# Replacements in a minibinder against a NUDIX protein

The starting design is a helical minibinder of 72 residues, modelled with its second and third helices against a NUDIX domain-containing protein from Actinomadura litoris.

Target: MTDVYRKVSALVVRDGCVLTITASRHPDIYCMPGGPAVEGESHEATLDRELAAELGTGLAGLTYVDRFEAVSGIDGALVLTELYRVELTGEPAAVQPGRALRWVHPFDQDVEVSTSVHGVLHHAIGAGLLHAALDQPPHPA

Starting design: SPAKEYAAGVLRFLEEEGDRLTPDEARELAREVYRAIEQVSDPDEQAALREALLAAYGHFQMARKRKLRAKR

Structure prediction before any mutation:
Amino acid sequence: MTDVYRKVSALVVRDGCVLTITASRHPDIYCMPGGPAVEGESHEATLDRELAAELGTGLAGLTYVDRFEAVSGIDGALVLTELYRVELTGEPAAVQPGRALRWVHPFDQDVEVSTSVHGVLHHAIGAGLLHAALDQPPHPA
Amino acid sequence: SPAKEYAAGVLRFLEEEGDRLTPDEARELAREVYRAIEQVSDPDEQAALREALLAAYGHFQMARKRKLRAKR
Repeated sequence: MTDVYRKVSALVVRDGCVLTITASRHPDIYCMPGGPAVEGESHEATLDRELAAELGTGLAGLTYVDRFEAVSGIDGALVLTELYRVELTGEPAAVQPGRALRWVHPFDQDVEVSTSVHGVLHHAIGAGLLHAALDQPPHPA
Repeated sequence: SPAKEYAAGVLRFLEEEGDRLTPDEARELAREVYRAIEQVSDPDEQAALREALLAAYGHFQMARKRKLRAKR
């Protein structure tokens, strides 16, 4: 029986791109920054801890975006992603050995991304979250 | 609406020429549509332009999948 993998992920936007980081076990696949949800821990606490560990930064701002489901291309698990728009306290870096950061443009064709990144890019385009003038929340339709 | 006609034009362009775009041209297409979105305030016009971006995304997502498979 396949378990549901629950993840809390950070949407960090710059110049129409989203920040991604390679998976620790798959250095050629880019995933959303963040980490597994922990029972009894708030999503803010999860992100605060995981972004410090992955990016070397803290949170300056946090806004809930949406929830997405995707089947992992790595292991076939169902991944439930809770997505938050995040303002970082400083410039992110790949602080863990063997990991790399990439600012991924939705139309990039030379990068392998997780299904969760695909879902995030699709949602962010539809919600108007990626162009430089939209650091503000979109108006309701 | 000029914005809606532009959005329809983007869709037609993707059908006819999308497979021939270089990565730089694809990013330029995105910048052109983003600029168009910035110049309109009407939500229906913005939605039409975002639908055009989503169609472009779908097109380039499929091209990326083909390119990654060919690499194997």

The binder's third helix lays Leu53, Leu54 and Tyr57 against the target helix bearing His122 and Ile125. Binder Ala30, Phe60 and Arg64 meet the target loop around Phe107 and Gln109. All structures and outcomes here are computed, so experiments might show different effects on binding.

Each variant is built on the baseline, the best design so far. Replacements always refer to the binder.

1. What do p.Arg27Glu and p.Arg64Lys do together? Prediction: computed binding goes down sharply. Arg27, in the second helix, forms a salt bridge with target Asp108, while Arg64 hydrogen-bonds to the target's Val111 backbone. The variant has no reliable placement. Charge repulsion from Asp108 is plausible, but neither replacement is isolated.

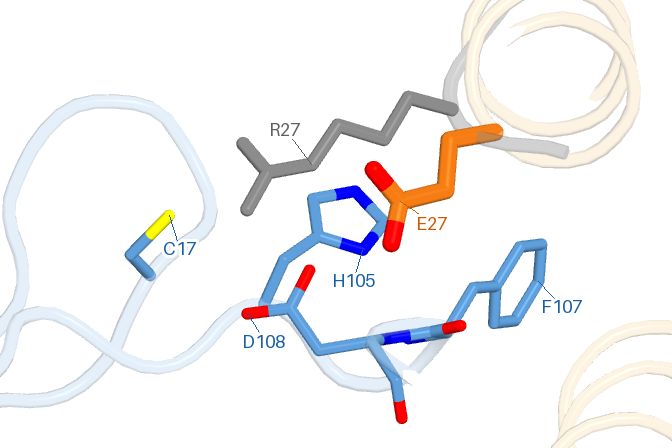
p.Arg27Glu overlaid on the baseline pose near target His105, Phe107 and Asp108, with the old side chain gray, the new orange and target residues blue. Throughout, dashed lines are the polar contacts of just the one model drawn; only those that persist from model to model count as bonds in the text.

2. What if p.Arg27Glu comes with p.Glu38Gln? Prediction: the variant scores far below the baseline. Again its position is uncertain. Glu38, in the second helix, only grazes target His131, so suspicion falls on the charge reversal shared with variant 1.

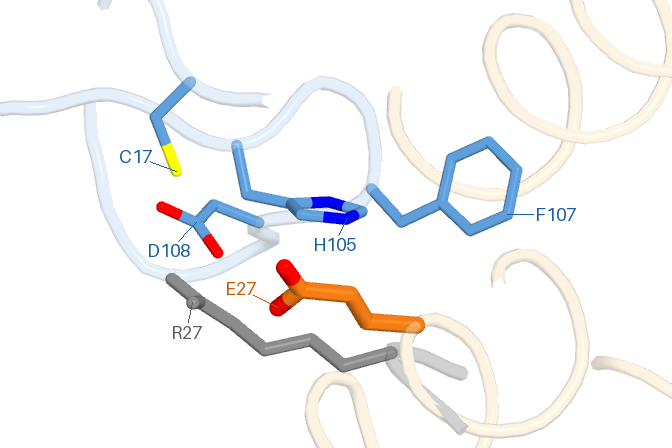
p.Arg27Glu overlaid on the baseline pose beside target His105, Phe107 and Asp108.

3. How do p.Leu53Pro and p.Phe60Val affect the third helix's face? Prediction: a much weaker binder is expected. Leu53 rests on target Ile125, and Phe60 on target Phe107 and Gln109. Proline disrupts helices and valine is far smaller than phenylalanine, so either could explain why no convincing complex emerges.

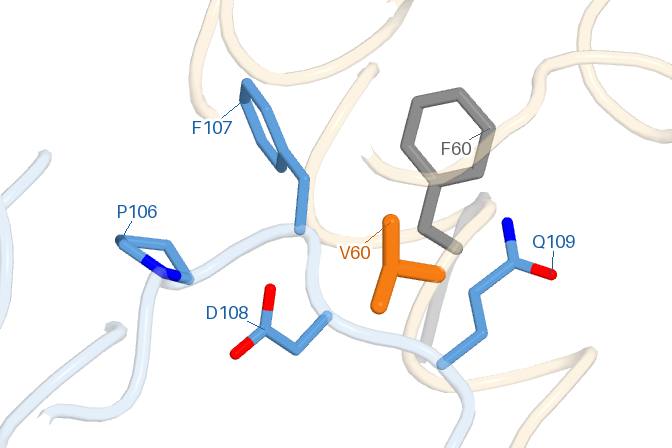
p.Phe60Val beside the target loop from Pro106 to Gln109.

4. What follows from p.Leu54Val alone? Prediction: it greatly underperforms in silico. The shorter side chain keeps target His122 and Ile125 but loses Gly126. Binder Leu53 and Tyr57 gain contact with target Phe107, while binder Arg64 and Lys67 lose links to that loop. The penalty may reflect this wider shift.

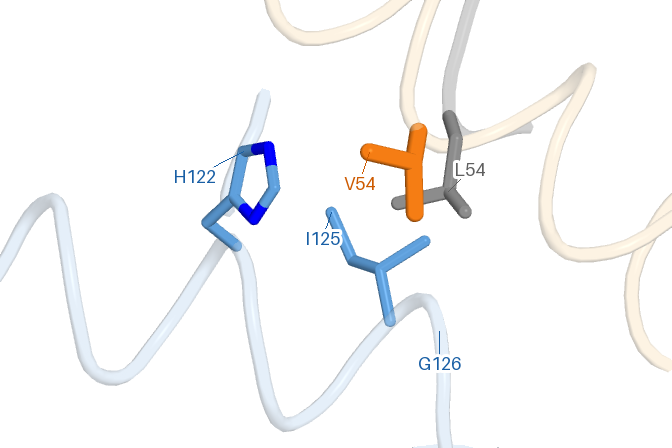
p.Leu54Val with target His122, Ile125 and Gly126.

5. What about p.Arg64Lys with p.Lys71Arg, late in the third helix? Prediction: computed binding goes up, and this becomes the baseline. Lys64 preserves arginine's contact with target Gln109 and its bond to the Val111 backbone. Arg71 brushes target Asp110, where lysine had no lasting partner. Its charge may suit this acidic loop, though the credit cannot be divided.

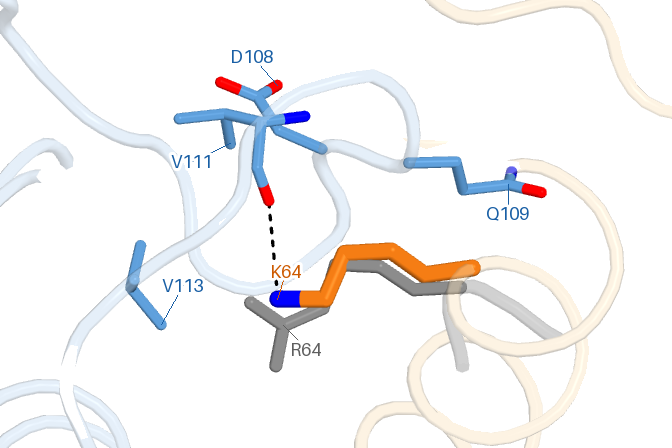
p.Arg64Lys among target Asp108, Gln109, Val111 and Val113.

6. How does p.Arg27Glu fare by itself? Prediction: it strongly destabilizes the modelled complex. Arg27 lies near the like-charged target Arg102, but also touches His105 and pairs with Asp108. With glutamate, no dependable pose is found. In this arrangement, trading the salt bridge for facing acids probably costs too much.

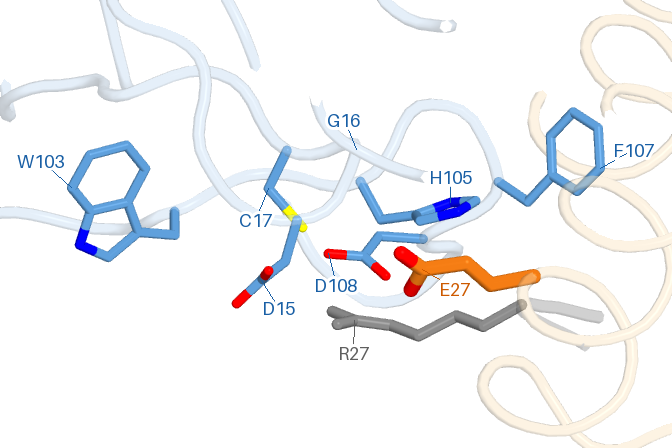
p.Arg27Glu overlaid on the baseline pose near target Trp103, His105, Phe107 and Asp108.

7. Does p.Leu54Val behave differently with Lys64 and Arg71 present? Prediction: it scores far below this baseline too. Leucine spans target His122, Ile125 and Gly126, whereas the valine variant cannot be placed with confidence. Shorter reach may matter here, but there are no new contacts to inspect.

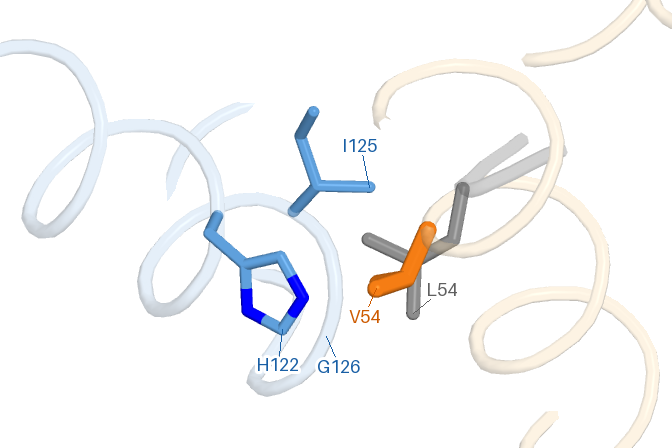
p.Leu54Val near target His122, Ile125 and Gly126.

8. What happens with p.Leu54Tyr and p.Tyr57His? Prediction: computed binding falls steeply. Tyr57 sits centrally, touching target Pro106, Phe107, Leu121, His122 and Ile125 and hydrogen-bonding to His118. The variant's pose is unresolved. Histidine may underfill that site, or tyrosine may crowd position 54.

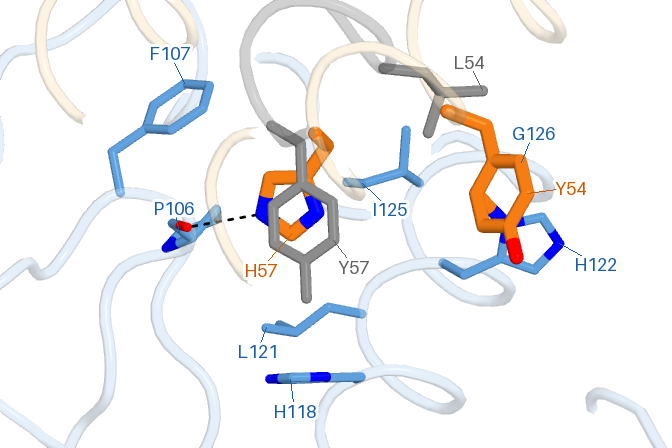
p.Tyr57His and p.Leu54Tyr with target Phe107, His118, His122 and Ile125.

9. What do p.Tyr34Phe and p.Glu38Gln bring to the second helix? Prediction: the variant is expected to be a stronger binder, and both are carried forward. Phe34 keeps tyrosine's contacts with target His131 and Leu134, exchanging Leu130 for Asp135. Glu38 touched target His131 and lay near the like-charged Asp135, while Gln38 has no persistent partner. Relieved repulsion may contribute, as may a new salt bridge from binder Lys64 to target Asp108.

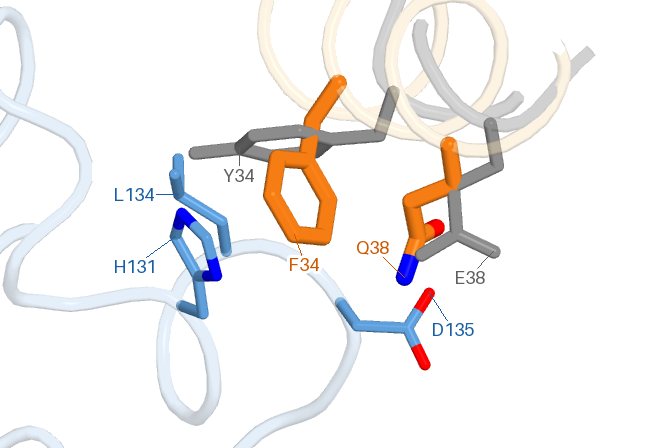
p.Tyr34Phe and p.Glu38Gln near target His131, Leu134 and Asp135, with the old binder overlaid on the new pose.

10. What does p.Phe60Val do unaccompanied? Prediction: it badly underperforms in silico. No trustworthy pose remains once the ring against target Phe107 and Gln109 is removed. Valine probably cannot cover that surface, which could also account for variant 3.

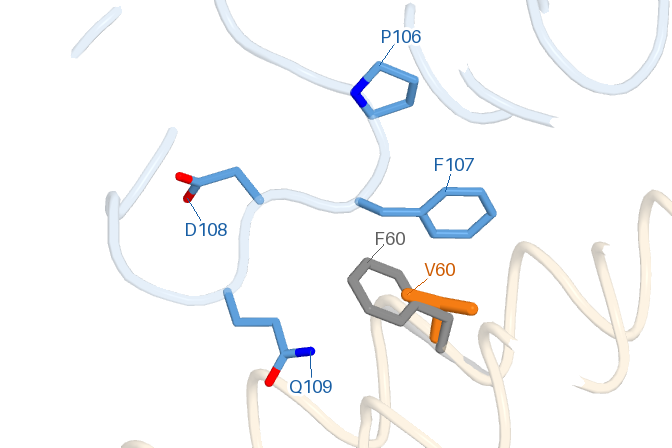
p.Phe60Val overlaid on the baseline pose beside target Phe107 and Gln109.

11. How about p.Ala30Thr with the reversion p.Phe34Tyr? Prediction: the pair greatly destabilizes the computed complex. Ala30 meets target Phe107, and Phe34 meets target His131, Leu134 and Asp135. The variant finds no clear seat. Since earlier baselines accommodate Tyr34, crowding by threonine is the likelier cause, though untested alone.

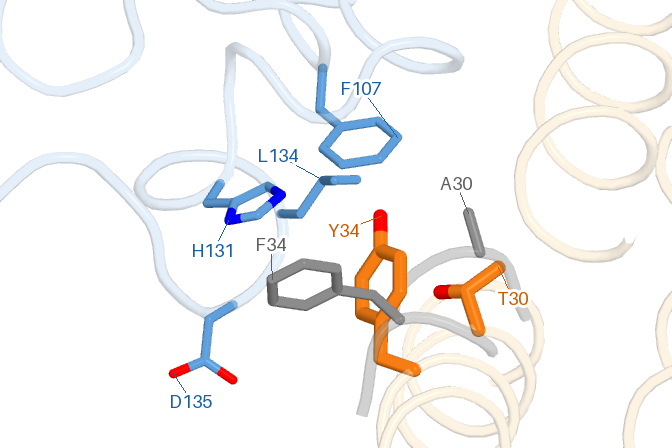
p.Phe34Tyr and p.Ala30Thr overlaid on the baseline pose near target Phe107, His131 and Leu134.

12. What does p.Arg27Glu do now that Phe34 and Gln38 are present? Prediction: it outperforms the baseline in silico and replaces it. Here Arg27 touches only target Phe107, as does Glu27, so apparently there is no longer an Asp108 salt bridge for it to lose. Binder Arg31 gains a hydrogen bond to the target's Gln136 backbone. Binder Lys64 gains packing on target Val111 but loses its Asp108 salt bridge, and binder Phe34 leaves target Asp135. The same replacement can reverse its effect when its surroundings change.

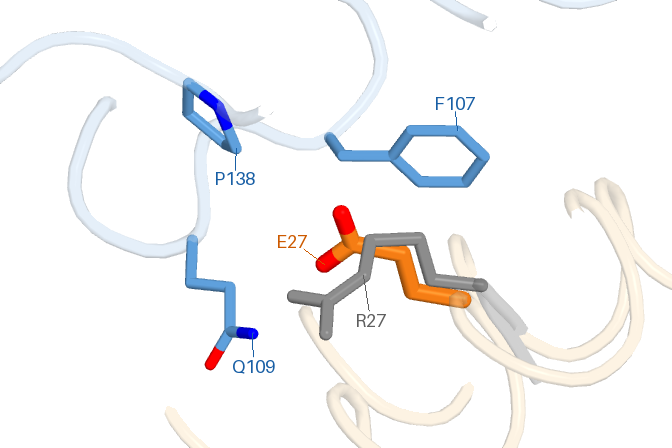
p.Arg27Glu with target Phe107, Gln109 and Pro138.

13. Where do p.Phe60Leu and p.Lys65Gly lead? Prediction: to a much weaker binder in the model. Leu60 still reaches target Phe107 and Gln109, but glycine gives up lysine's glancing contact with target His118. Binder Arg31 and Tyr57 lose hydrogen bonds to the target backbone. Either the missing ring or a helix loosened by glycine could be responsible.

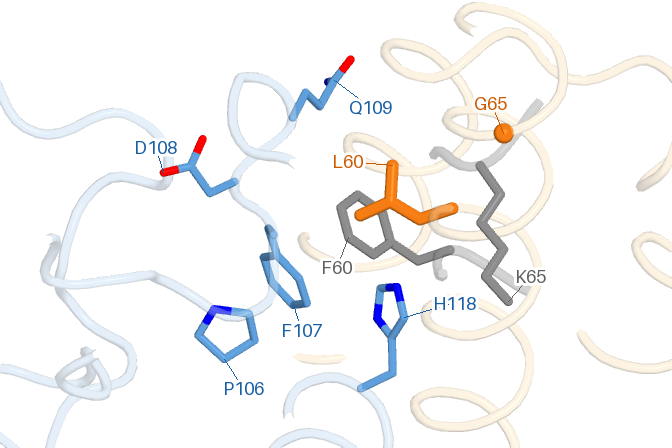
p.Phe60Leu and p.Lys65Gly near target Phe107, Gln109 and His118.

14. What results from p.Leu53Val with p.Tyr57Arg? Prediction: computed binding drops heavily. Both original residues touch target Ile125, and Tyr57 also bonds to the target's Pro106 backbone. The variant cannot be reliably docked. Arginine likely suits this largely nonpolar site poorly, although valine may contribute.

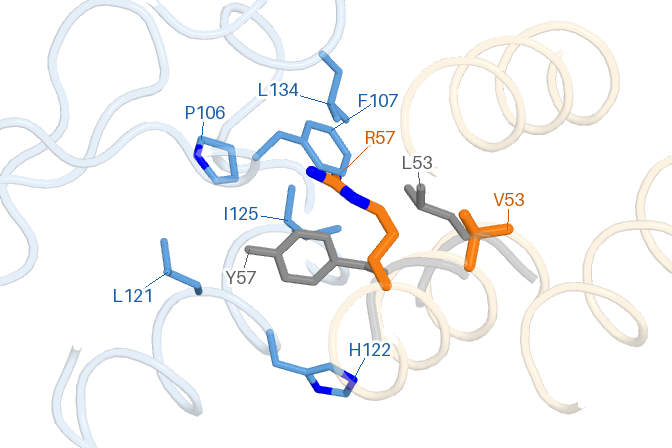
p.Tyr57Arg and p.Leu53Val overlaid on the baseline pose near target Pro106, Leu121 and Ile125.

15. How does the flexible side chain of p.Phe60Met compare? Prediction: it scores far below the baseline. Methionine retains target Phe107 but loses Gln109, and binder Lys67 loses its hydrogen bond to that glutamine. Together with the valine and leucine results, this suggests that the position needs a broad, flat ring.

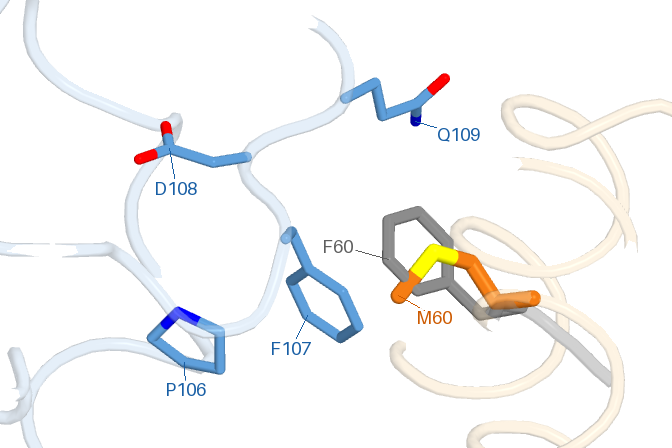
p.Phe60Met beside target Pro106, Phe107, Asp108 and Gln109.

16. What is the effect of p.Glu27Ile with p.Arg71Lys? Prediction: the variant is expected to be a weaker binder. Ile27 keeps target Phe107 and adds Gln109, but Lys71 merely skims target Asp110, with which arginine forms a salt bridge. Binder Arg31 also rearranges its backbone bonds. The lost bridge may outweigh the added packing, but the replacements are not separated.

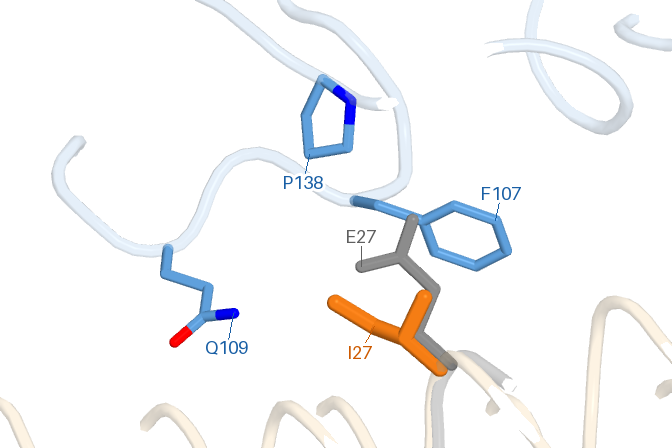
p.Glu27Ile with target Phe107, Gln109 and Pro138.

17. What does p.Leu54Val do on this baseline? Prediction: computed binding is essentially unchanged, and leucine stays. Leu54 touches target His122 and Gly126, and valine keeps only His122. Since variant 4 also loses Gly126, that contact does not explain the differing outcomes.

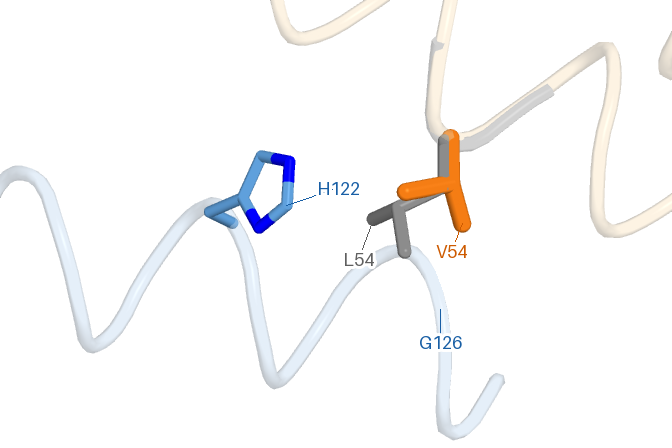
p.Leu54Val beside target His122 and Gly126.

The best design is variant 12, carrying p.Arg27Glu, p.Tyr34Phe, p.Glu38Gln, p.Arg64Lys and p.Lys71Arg. It is expected to bind far more strongly than the start, and its interface is modelled with confidence.

Final design: SPAKEYAAGVLRFLEEEGDRLTPDEAEELAREVFRAIQQVSDPDEQAALREALLAAYGHFQMAKKRKLRARR

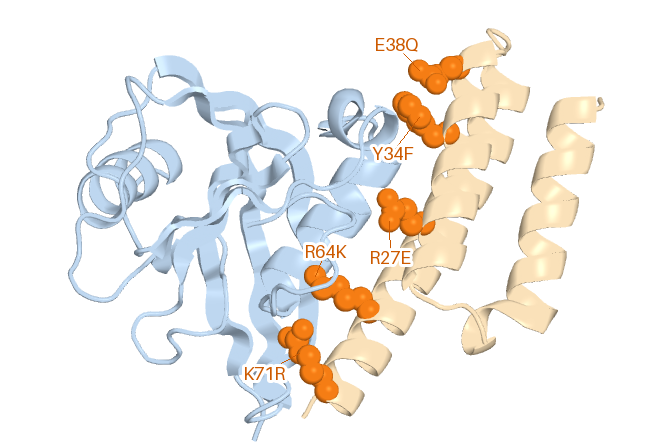
The final complex, with the target pale blue, the binder pale orange and side chains that differ from the start as orange spheres.

What does this target want from a binder? The predictions favor an aromatic center, with Phe60 against target Phe107 and Gln109, and Tyr57 between that loop and the His122 helix. Around it they favor small Ala30 and nonpolar Leu53 and Leu54. The evidence is firmest for Phe60, since positions 30, 53 and 57 change only in pairs.

At the edges, the predictions favor basic Lys64, Lys67 and Arg71 along the target's acidic loop, Arg31 reaching the target backbone near Leu134, and Phe34 with neutral Gln38 near target His131 and Asp135. They argue against nonaromatic residues at 60 and, less directly, against proline or glycine within the third helix. Valine at 54 is at best neutral. Glutamate at 27 is favored only in the later setting, and is best avoided while that position pairs with target Asp108.